Side-chain replacements in a minibinder directed at a LytTR-type domain

The starting design was a helical minibinder of 92 residues, modelled against an HTH LytTR-type domain-containing protein from Alteromonadaceae. The structures and outcomes below are predictions from a structural model, plausible but not verified by experiment.

Target sequence: MNKSAQSFVVYKGRSKAVINAQDIIYVRVNGNYLEIHTKESSYLMRKTMKEIETQLAADQFIRIHRSYIVRRSEIHTICRNSLEAKMQNNQRLRIGKKYLKSLPHFHQAESNKMS

Starting design: NINEEKEEEMVELLSKIQSLINKLMESDDDEEQKILIEKIEELIEKYPDLTSEFSSELEEAKKKIKKNDDDLVEKAQFLIFDVKEEVERRLQ

Backbone model:
Amino acid sequence: MNKSAQSFVVYKGRSKAVINAQDIIYVRVNGNYLEIHTKESSYLMRKTMKEIETQLAADQFIRIHRSYIVRRSEIHTICRNSLEAKMQNNQRLRIGKKYLKSLPHFHQAESNKMS
Amino acid sequence: NINEEKEEEMVELLSKIQSLINKLMESDDDEEQKILIEKIEELIEKYPDLTSEFSSELEEAKKKIKKNDDDLVEKAQFLIFDVKEEVERRLQ
Repeated sequence: MNKSAQSFVVYKGRSKAVINAQDIIYVRVNGNYLEIHTKESSYLMRKTMKEIETQLAADQFIRIHRSYIVRRSEIHTICRNSLEAKMQNNQRLRIGKKYLKSLPHFHQAESNKMS
Repeated sequence: NINEEKEEEMVELLSKIQSLINKLMESDDDEEQKILIEKIEELIEKYPDLTSEFSSELEEAKKKIKKNDDDLVEKAQFLIFDVKEEVERRLQ
């Protein structure tokens, strides 16, 4: 299955919508729903993080916290001292300690190198 | 009436449990997580004092929380939410 072409049925309010995996920037747990954040809006989906993690392309998305999956290209900076991912839109999402090991391939611009 | 008051107490307890599970999901500190787990277990153990309804779901949630596995904690959250939604539906 081509996970990059995957579509998801989501909700905004009482309305259904269909979004493409390519439009997803990050996923956040919100109670018993996932918030699916795109550039245009956020939507709700009733699915576990484990389930959506298996449906998203691992070369495009990475789980950084028990509560967050993010698009790899949308990460601007990994702040290892504060355990945060700074997103391209300046949001800061927490990185769980156990997920830090999965970040060895993040070579975000060398702007955060120590002098 | 008495049944409505009991169901309101059930919702209040389930809401507290849900709030603590949410905090557990966001916690990055091992000691904080341990404290939250103990508190969640204590609140779940009070649930049978209110009713025997949904007791298997609450025990299942307690077991999942105790393991503190990321997937199991999320499933416990769904269990608690589903029970709370059903009780709230009865109050309407």

The binder sat on the target mainly through its first and fifth helices. At the end of helix 1, Met25 lay against the target's Val29 and Arg66 and made a backbone hydrogen bond to Ser67, while Glu26 and the loop residue Asp28 reached the target's Arg94. The binder's Asn68 and Asp70 also engaged Arg66. Along helix 5, Asp71, Glu74, Gln77, Phe78, Phe81 and Asp82 covered the target's Gly31–Asn32 loop and its stretch from Arg46 to Lys50. Each mutant was made from and compared with the template, meaning the best design at that point, initially the starting design.

1. The replacement p.Leu24Ala was computed to be unfavorable. Leu24, in helix 1, had only grazed the target's Arg66, but with alanine there the binder could not be placed reliably. So slight a contact hardly explains the loss, and the leucine may instead have supported the binder's own structure.

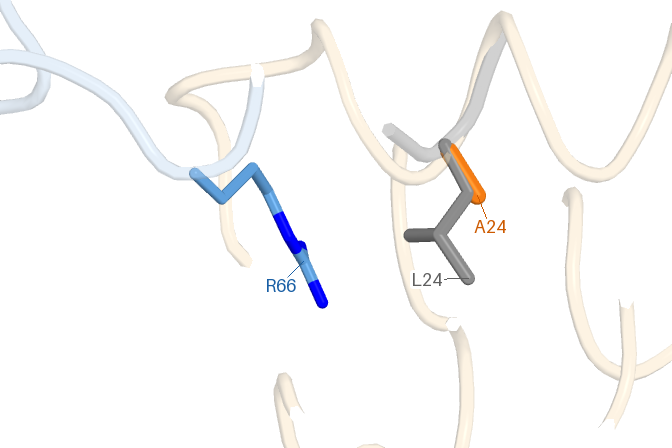
The site of p.Leu24Ala beside the target's Arg66, with the old side chain in gray, the new one in orange and target residues in blue. Dashes in these pictures mark polar contacts in a single prediction; the text follows the consensus of the predictions, so the two can differ.

2. With p.Phe78Asn + p.Asp82Glu, predicted affinity was essentially unchanged. Phe78 had rested on the target's Asn32, Lys47 and Thr48, whereas the smaller asparagine only brushed Arg46 and Thr48. Glu82 did not keep the aspartate's salt bridge to the target's Arg46. These helix 5 contacts thus appeared dispensable in this background, and the template was retained.

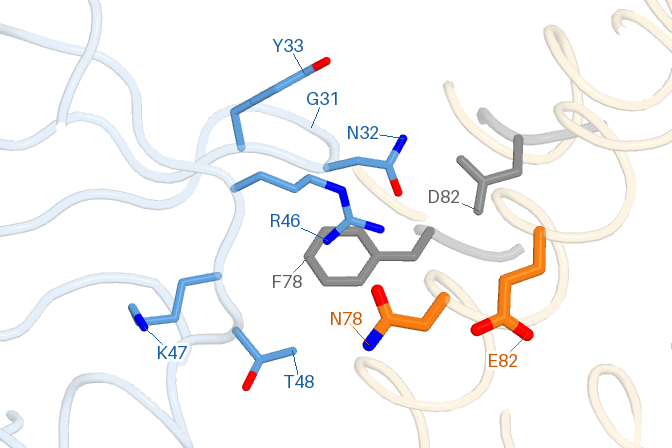
The replacements p.Phe78Asn + p.Asp82Glu, with the target's Gly31, Asn32, Tyr33 and Arg46 to Thr48.

3. The mutant p.Glu74Met was predicted to stabilize the complex and became the template. The glutamate, in helix 5, had touched the target's Thr48 and Met49 and hydrogen-bonded to the Met49 backbone. Methionine gave up that bond and settled against Val29, Leu34 and Thr48, while the binder's Asn68 and Gln77 gained contacts with Arg66 and Asn32, respectively. An uncharged side chain was probably easier to bury than a carboxylate in this partly nonpolar site.

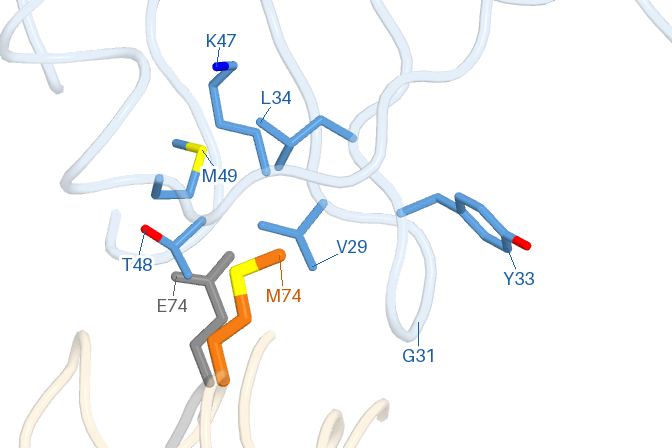
The site of p.Glu74Met among the target's Val29, Leu34, Thr48 and Met49.

4. For p.Gln33Arg + p.Phe81Tyr, predicted affinity was much lower. Tyr81 kept the contact with the target's Asn32 and added a hydrogen bond to Tyr33. In helix 2, however, a glutamine that had scarcely met the target's Arg66 gave way to a nearby positive charge. The binder's Ser27 and Asp28 now engaged Arg66, but Leu24 and Met25 lost it, and Met25 also lost its bond to Ser67. Repulsion may have driven this rearrangement.

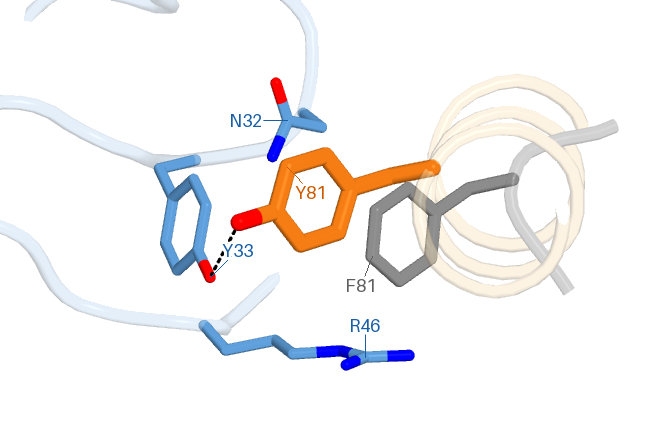
The replacement p.Phe81Tyr, with the target's Asn32, Tyr33 and Arg46.

5. The pair p.Asn22Leu + p.Glu26Arg made the binder far less likely to bind, by the model. In helix 1, Leu22 sat more closely on the target's Gly31 than asparagine had. Glu26 had loosely bordered a patch including the target's Arg28, His65, Ser67 and Arg94, of which Arg26 skimmed only Arg94. Reversing a charge beside two arginines was a plausible cause, although the replacements were not separated.

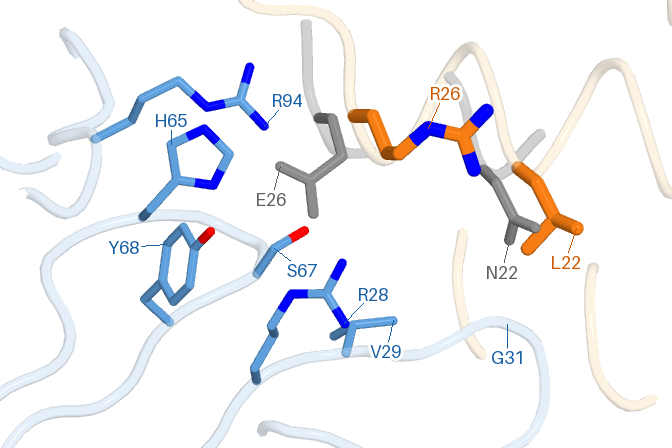
The replacements p.Asn22Leu + p.Glu26Arg, with the target's Arg28, Gly31, His65, Ser67 and Arg94.

6. On its own, p.Phe81Tyr was computed to be neutral and was not adopted. Either aromatic ring leaned on the target's Asn32, and here the hydroxyl made no bond to Tyr33. This pointed to Arg33 as the likelier source of the loss in mutant 4.

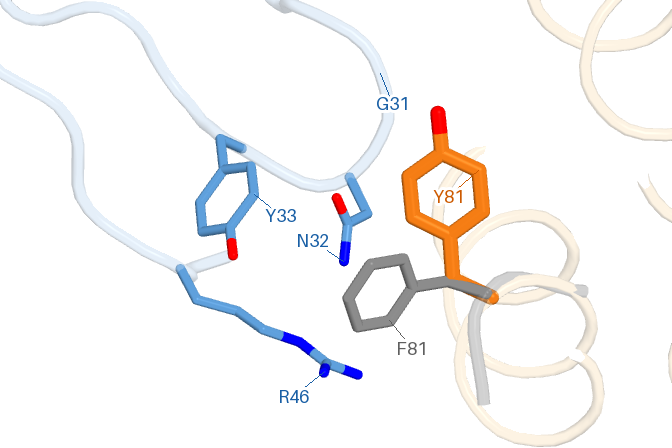
The site of p.Phe81Tyr near the target's Gly31, Asn32, Tyr33 and Arg46.

7. The combination p.Ser27Arg + p.Phe81Tyr left predicted affinity about where it was. Position 27, in the loop after helix 1, had no lasting contact with the target as serine or as arginine, and Tyr81 again lay on the target's Asn32. The binder's Asp71 gained a hydrogen bond to the Lys50 backbone without evident benefit, and the template stood.

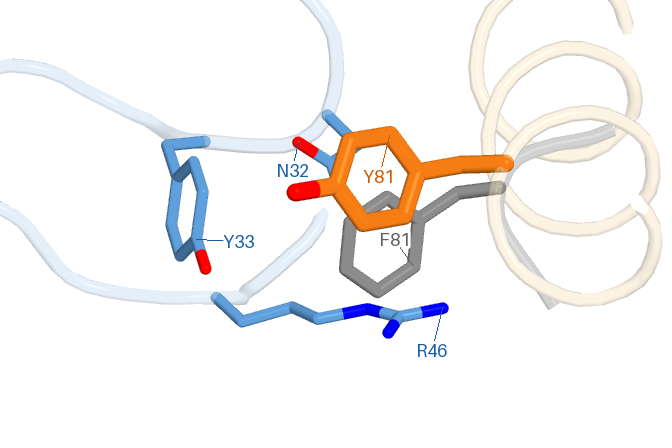
The target's Asn32, Tyr33 and Arg46 around p.Phe81Tyr.

8. Together, p.Asp71Gln + p.Gln77Asn were predicted to destabilize the complex markedly. Gln71 touched the target's Thr48 and Lys50 but lacked the aspartate's salt bridge to Arg63, which the binder's Asp70 took up. The shorter Asn77 withdrew from the target's Gly31 and Asn32. Either the lost charge or the lost reach along helix 5 could have been responsible.

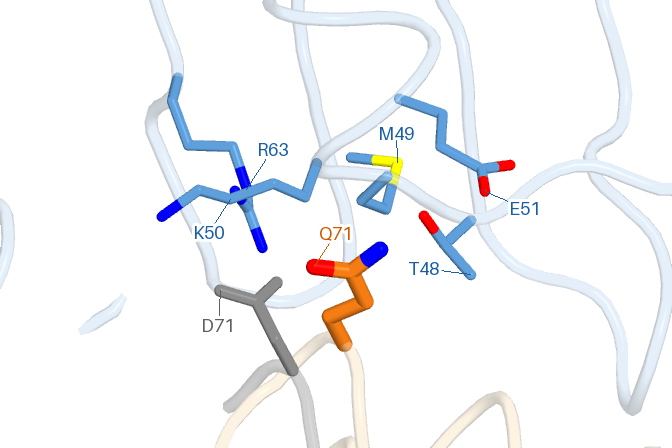
The replacement p.Asp71Gln, with the target's Thr48 to Glu51 and Arg63.

9. The mutant p.Ser27Arg + p.Gln33Arg + p.Phe81Tyr was computed to be strongly unfavorable. No dependable binding arrangement emerged, so its contacts could not be read. It differed from the neutral mutant 7 only by Arg33, which again implicated a positive charge near the target's Arg66.

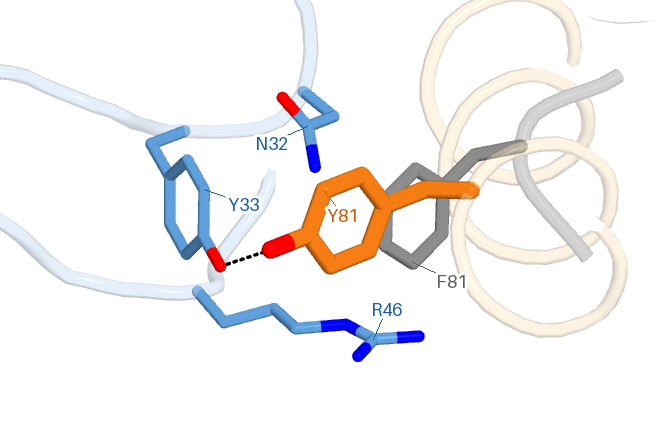
A view of p.Phe81Tyr with the target's Asn32, Tyr33 and Arg46.

10. With p.Met74Gln the binder was about as likely to bind as the template, by the model, and methionine was kept. Glutamine gave up the target's Val29 and Leu34, stayed on Thr48 and restored the hydrogen bond to the Met49 backbone. Since it resembled the original glutamate without the charge, the gain in mutant 3 probably owed more to removing that charge than to hydrophobic contact.

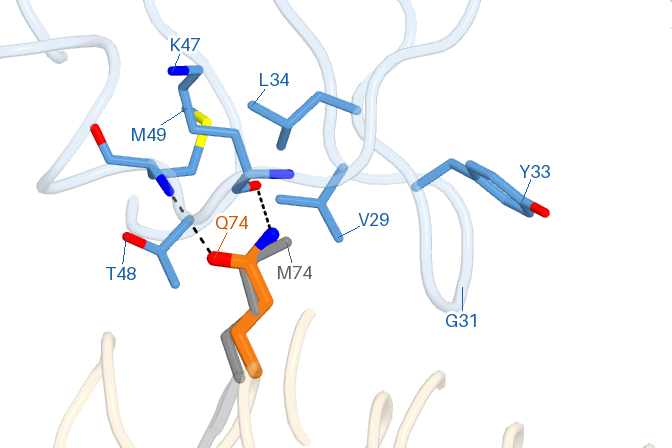
The replacement p.Met74Gln, with the target's Val29, Leu34, Thr48 and Met49.

11. Predicted affinity fell steeply for p.Glu26Arg + p.Phe78Lys, and the model could not settle on a placement. Glu26 had lain near the target's Arg28 and Arg94, and Phe78 on Asn32 and Thr48, close to Arg46 and Lys47. Both replacements brought positive charge toward basic surfaces, a likely but unproven explanation.

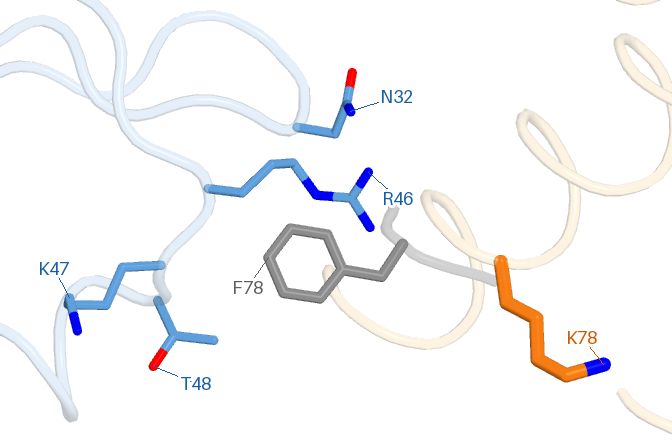
The replacement p.Phe78Lys, overlaid on the template's pose, with the target's Asn32 and Arg46 to Thr48.

12. The replacements p.Asn68Lys + p.Asp69Ser were computed to be highly unfavorable. In the loop before helix 5, Asn68 had held the target's Arg66 through backbone and side-chain hydrogen bonds, with Asp69 at the fringe. The mutant had no trustworthy pose. Adding a positive charge and removing a negative one presumably made this loop a poor partner for arginine.

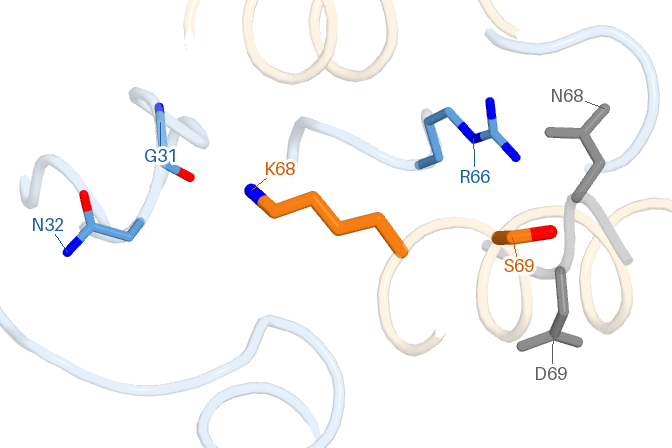
The replacements p.Asn68Lys + p.Asp69Ser, overlaid on the template's pose, with the target's Gly31, Asn32 and Arg66.

13. A large destabilization of the complex was predicted for p.Met25Ile + p.Phe78Tyr. Tyr78 extended the ring's contacts to the target's Arg46 and Lys47 and hydrogen-bonded to the Lys47 backbone. Ile25, however, lost methionine's close fit against the target's Val29 and Arg66 and its bond to Ser67. The shorter, branched side chain was the more probable cause, though it was not tested alone.

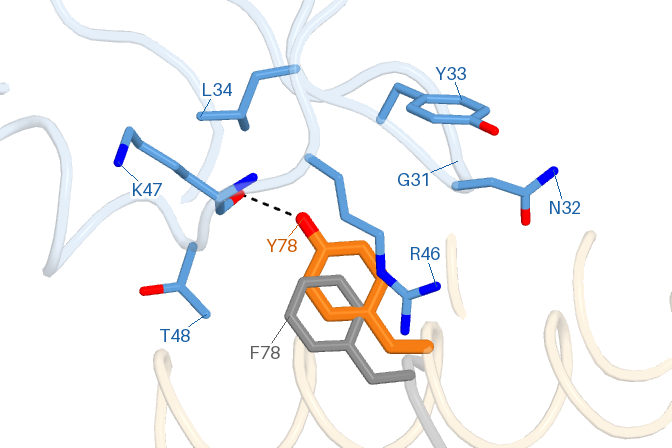
The site of p.Phe78Tyr between the target's Gly31 to Leu34 and Arg46 to Thr48.

14. The mutant p.Asn22His + p.Gln77Met was less likely to bind, by the model. His22 stayed as marginal to the target's Gly31 as asparagine had been. Met77 kept the target's Asn32 but left Gly31, and the binder's Met25 slipped off Arg66. Glutamine may have suited this polar loop better, but the pair did not isolate its effect.

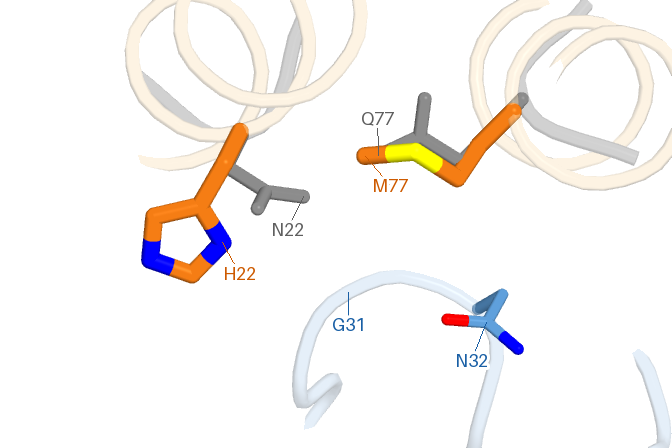
The replacements p.Asn22His + p.Gln77Met beside the target's Gly31 and Asn32.

15. For p.Met74Asp + p.Phe81Asn, predicted affinity was lower. Asp74 bonded to the target's Met49 backbone but did not reach Val29 or Leu34. Asn81 still touched the target's Asn32, although the binder's Gln77 and Phe78 no longer did, and a new salt bridge from Glu85 to the target's Arg46 did not compensate. The result was consistent with a cost for negative charge at position 74, though Asn81 may have contributed.

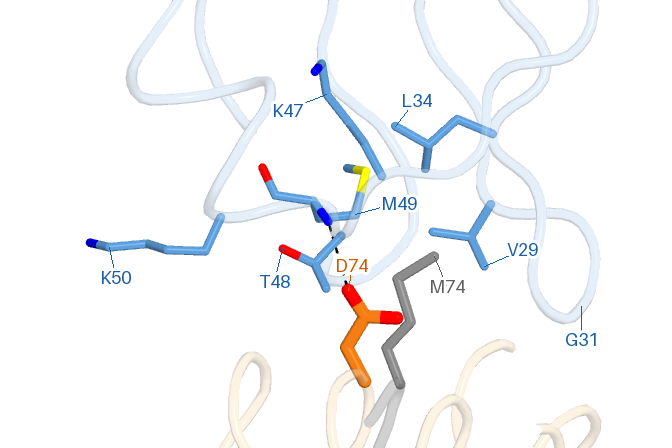
The replacement p.Met74Asp, with the target's Val29, Leu34 and Lys47 to Lys50.

16. Introduced alone, p.Gln33Arg was predicted to destabilize the complex severely. The arginine approached the target's Arg66 far more consequentially than the peripheral glutamine had, and the rearrangement of mutant 4 recurred: the binder's Ser27 and Asp28 engaged Arg66, while Leu24 and Met25 let go of it and Met25 lost Ser67. Arg33 was therefore sufficient for a large loss in this template, probably through repulsion.

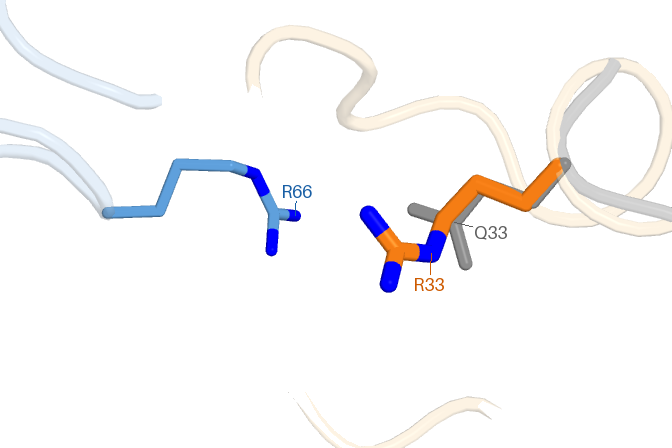
The replacement p.Gln33Arg and the target's Arg66, with the old binder overlaid on the new pose.

17. The combination p.Gln33Arg + p.Met74Gln + p.Phe81Tyr was computed to be favorable and became the template. Arg33 now lay against the target's Arg66 despite their like charges, which a salt bridge from the binder's Asp28 may have offset. Gln74 bonded to the target's Met49 backbone and Tyr81 to Tyr33. Met25 left the target's Val29 but, unlike in mutant 4, kept Arg66 and Ser67. Only Gln74 distinguished the two mutants, so it apparently allowed a seating that accommodated Arg33, although none of these replacements had helped alone.

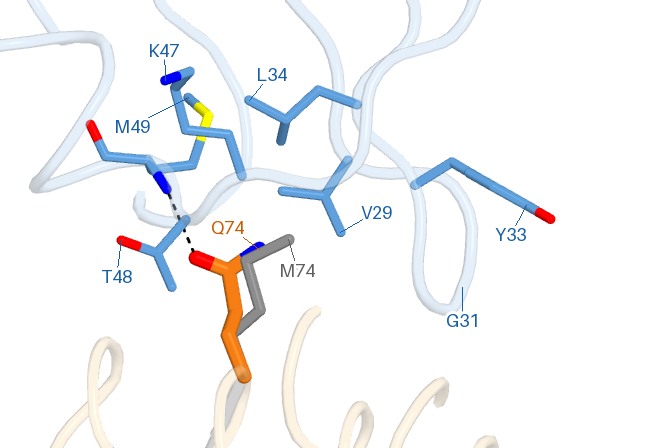
The site of p.Met74Gln, surrounded by the target's Val29, Tyr33, Leu34, Thr48 and Met49.

18. With p.Met25Ala + p.Glu26Leu + p.Asp82Asn, the binder was much less likely to bind, by the model, and no consistent complex formed. The replacements removed the methionine resting on the target's Arg66, an acid near Arg94 and the charge paired with Arg46. Because that last salt bridge had been lost without penalty in mutant 2, the helix 1 changes were the stronger suspects.

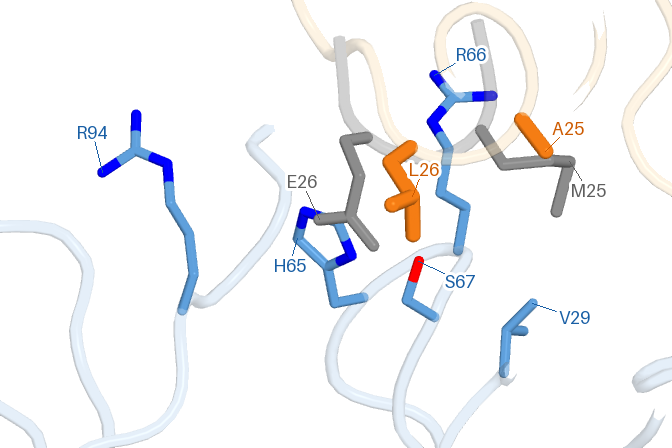
The replacements p.Met25Ala + p.Glu26Leu, with the target's Val29, His65, Arg66, Ser67 and Arg94.

19. Predicted affinity was higher for p.Ser27Arg + p.Lys75Arg, and both were carried forward. Arg27 kept serine's backbone hydrogen bond to the target's Arg66, and the adjacent Glu26 gained one to His65. In helix 5, Arg75 stayed on the target's Thr48, as lysine had, and added a salt bridge to Glu51. That pairing was the most direct explanation, although Arg75 was never tested separately.

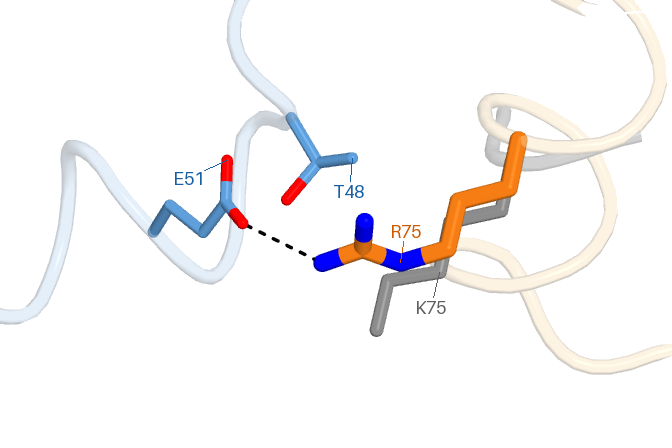
The replacement p.Lys75Arg, with the target's Thr48 and Glu51.

Mutant 19 was the best design overall, with a confidently modelled interface and a predicted affinity far higher than at the start. Relative to the starting design, it carried p.Ser27Arg + p.Gln33Arg + p.Glu74Gln + p.Lys75Arg + p.Phe81Tyr.

Final design: NINEEKEEEMVELLSKIQSLINKLMERDDDEERKILIEKIEELIEKYPDLTSEFSSELEEAKKKIKKNDDDLVQRAQFLIYDVKEEVERRLQ

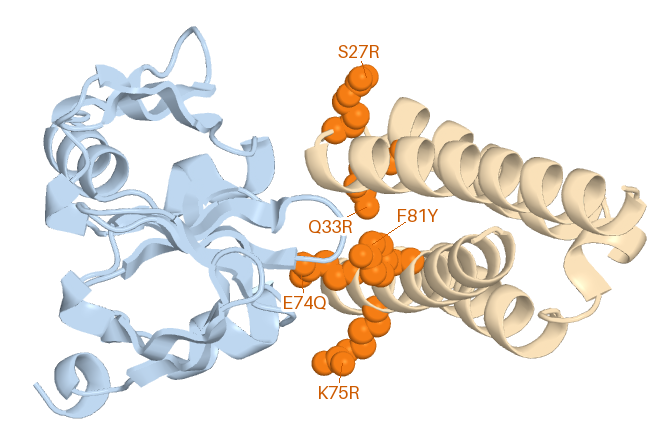
The whole final complex, with the target in pale blue, the binder in pale orange and side chains that differ from the start as orange spheres.

Taken together, the predictions favored a binder that enclosed the target's Arg66 and laid helix 5 across Thr48 and the Gly31–Asn32 loop. Around Arg66, they favored a long, flexible methionine at binder position 25, supported by Leu24, with acids at 26, 28 and 70. Along helix 5, they favored an uncharged methionine or glutamine at 74, aspartate at 71, glutamine at 77 and an arginine at 75 able to reach the target's Glu51, though several of these preferences rested on combined replacements. Positions 78, 81 and 82 were more tolerant, with aromatic rings at the first two and an acid at the last retained in the final design.

The predictions argued against shortening residues 24 or 25, placing an acid at 74, or directing positive charge at the target's basic patches from positions 26, 68 or 78. Arginine at 33 was favored only in the company of Gln74 and Tyr81. Added contacts elsewhere did not rescue mutants in which Met25 lost its hold on the target's Arg66.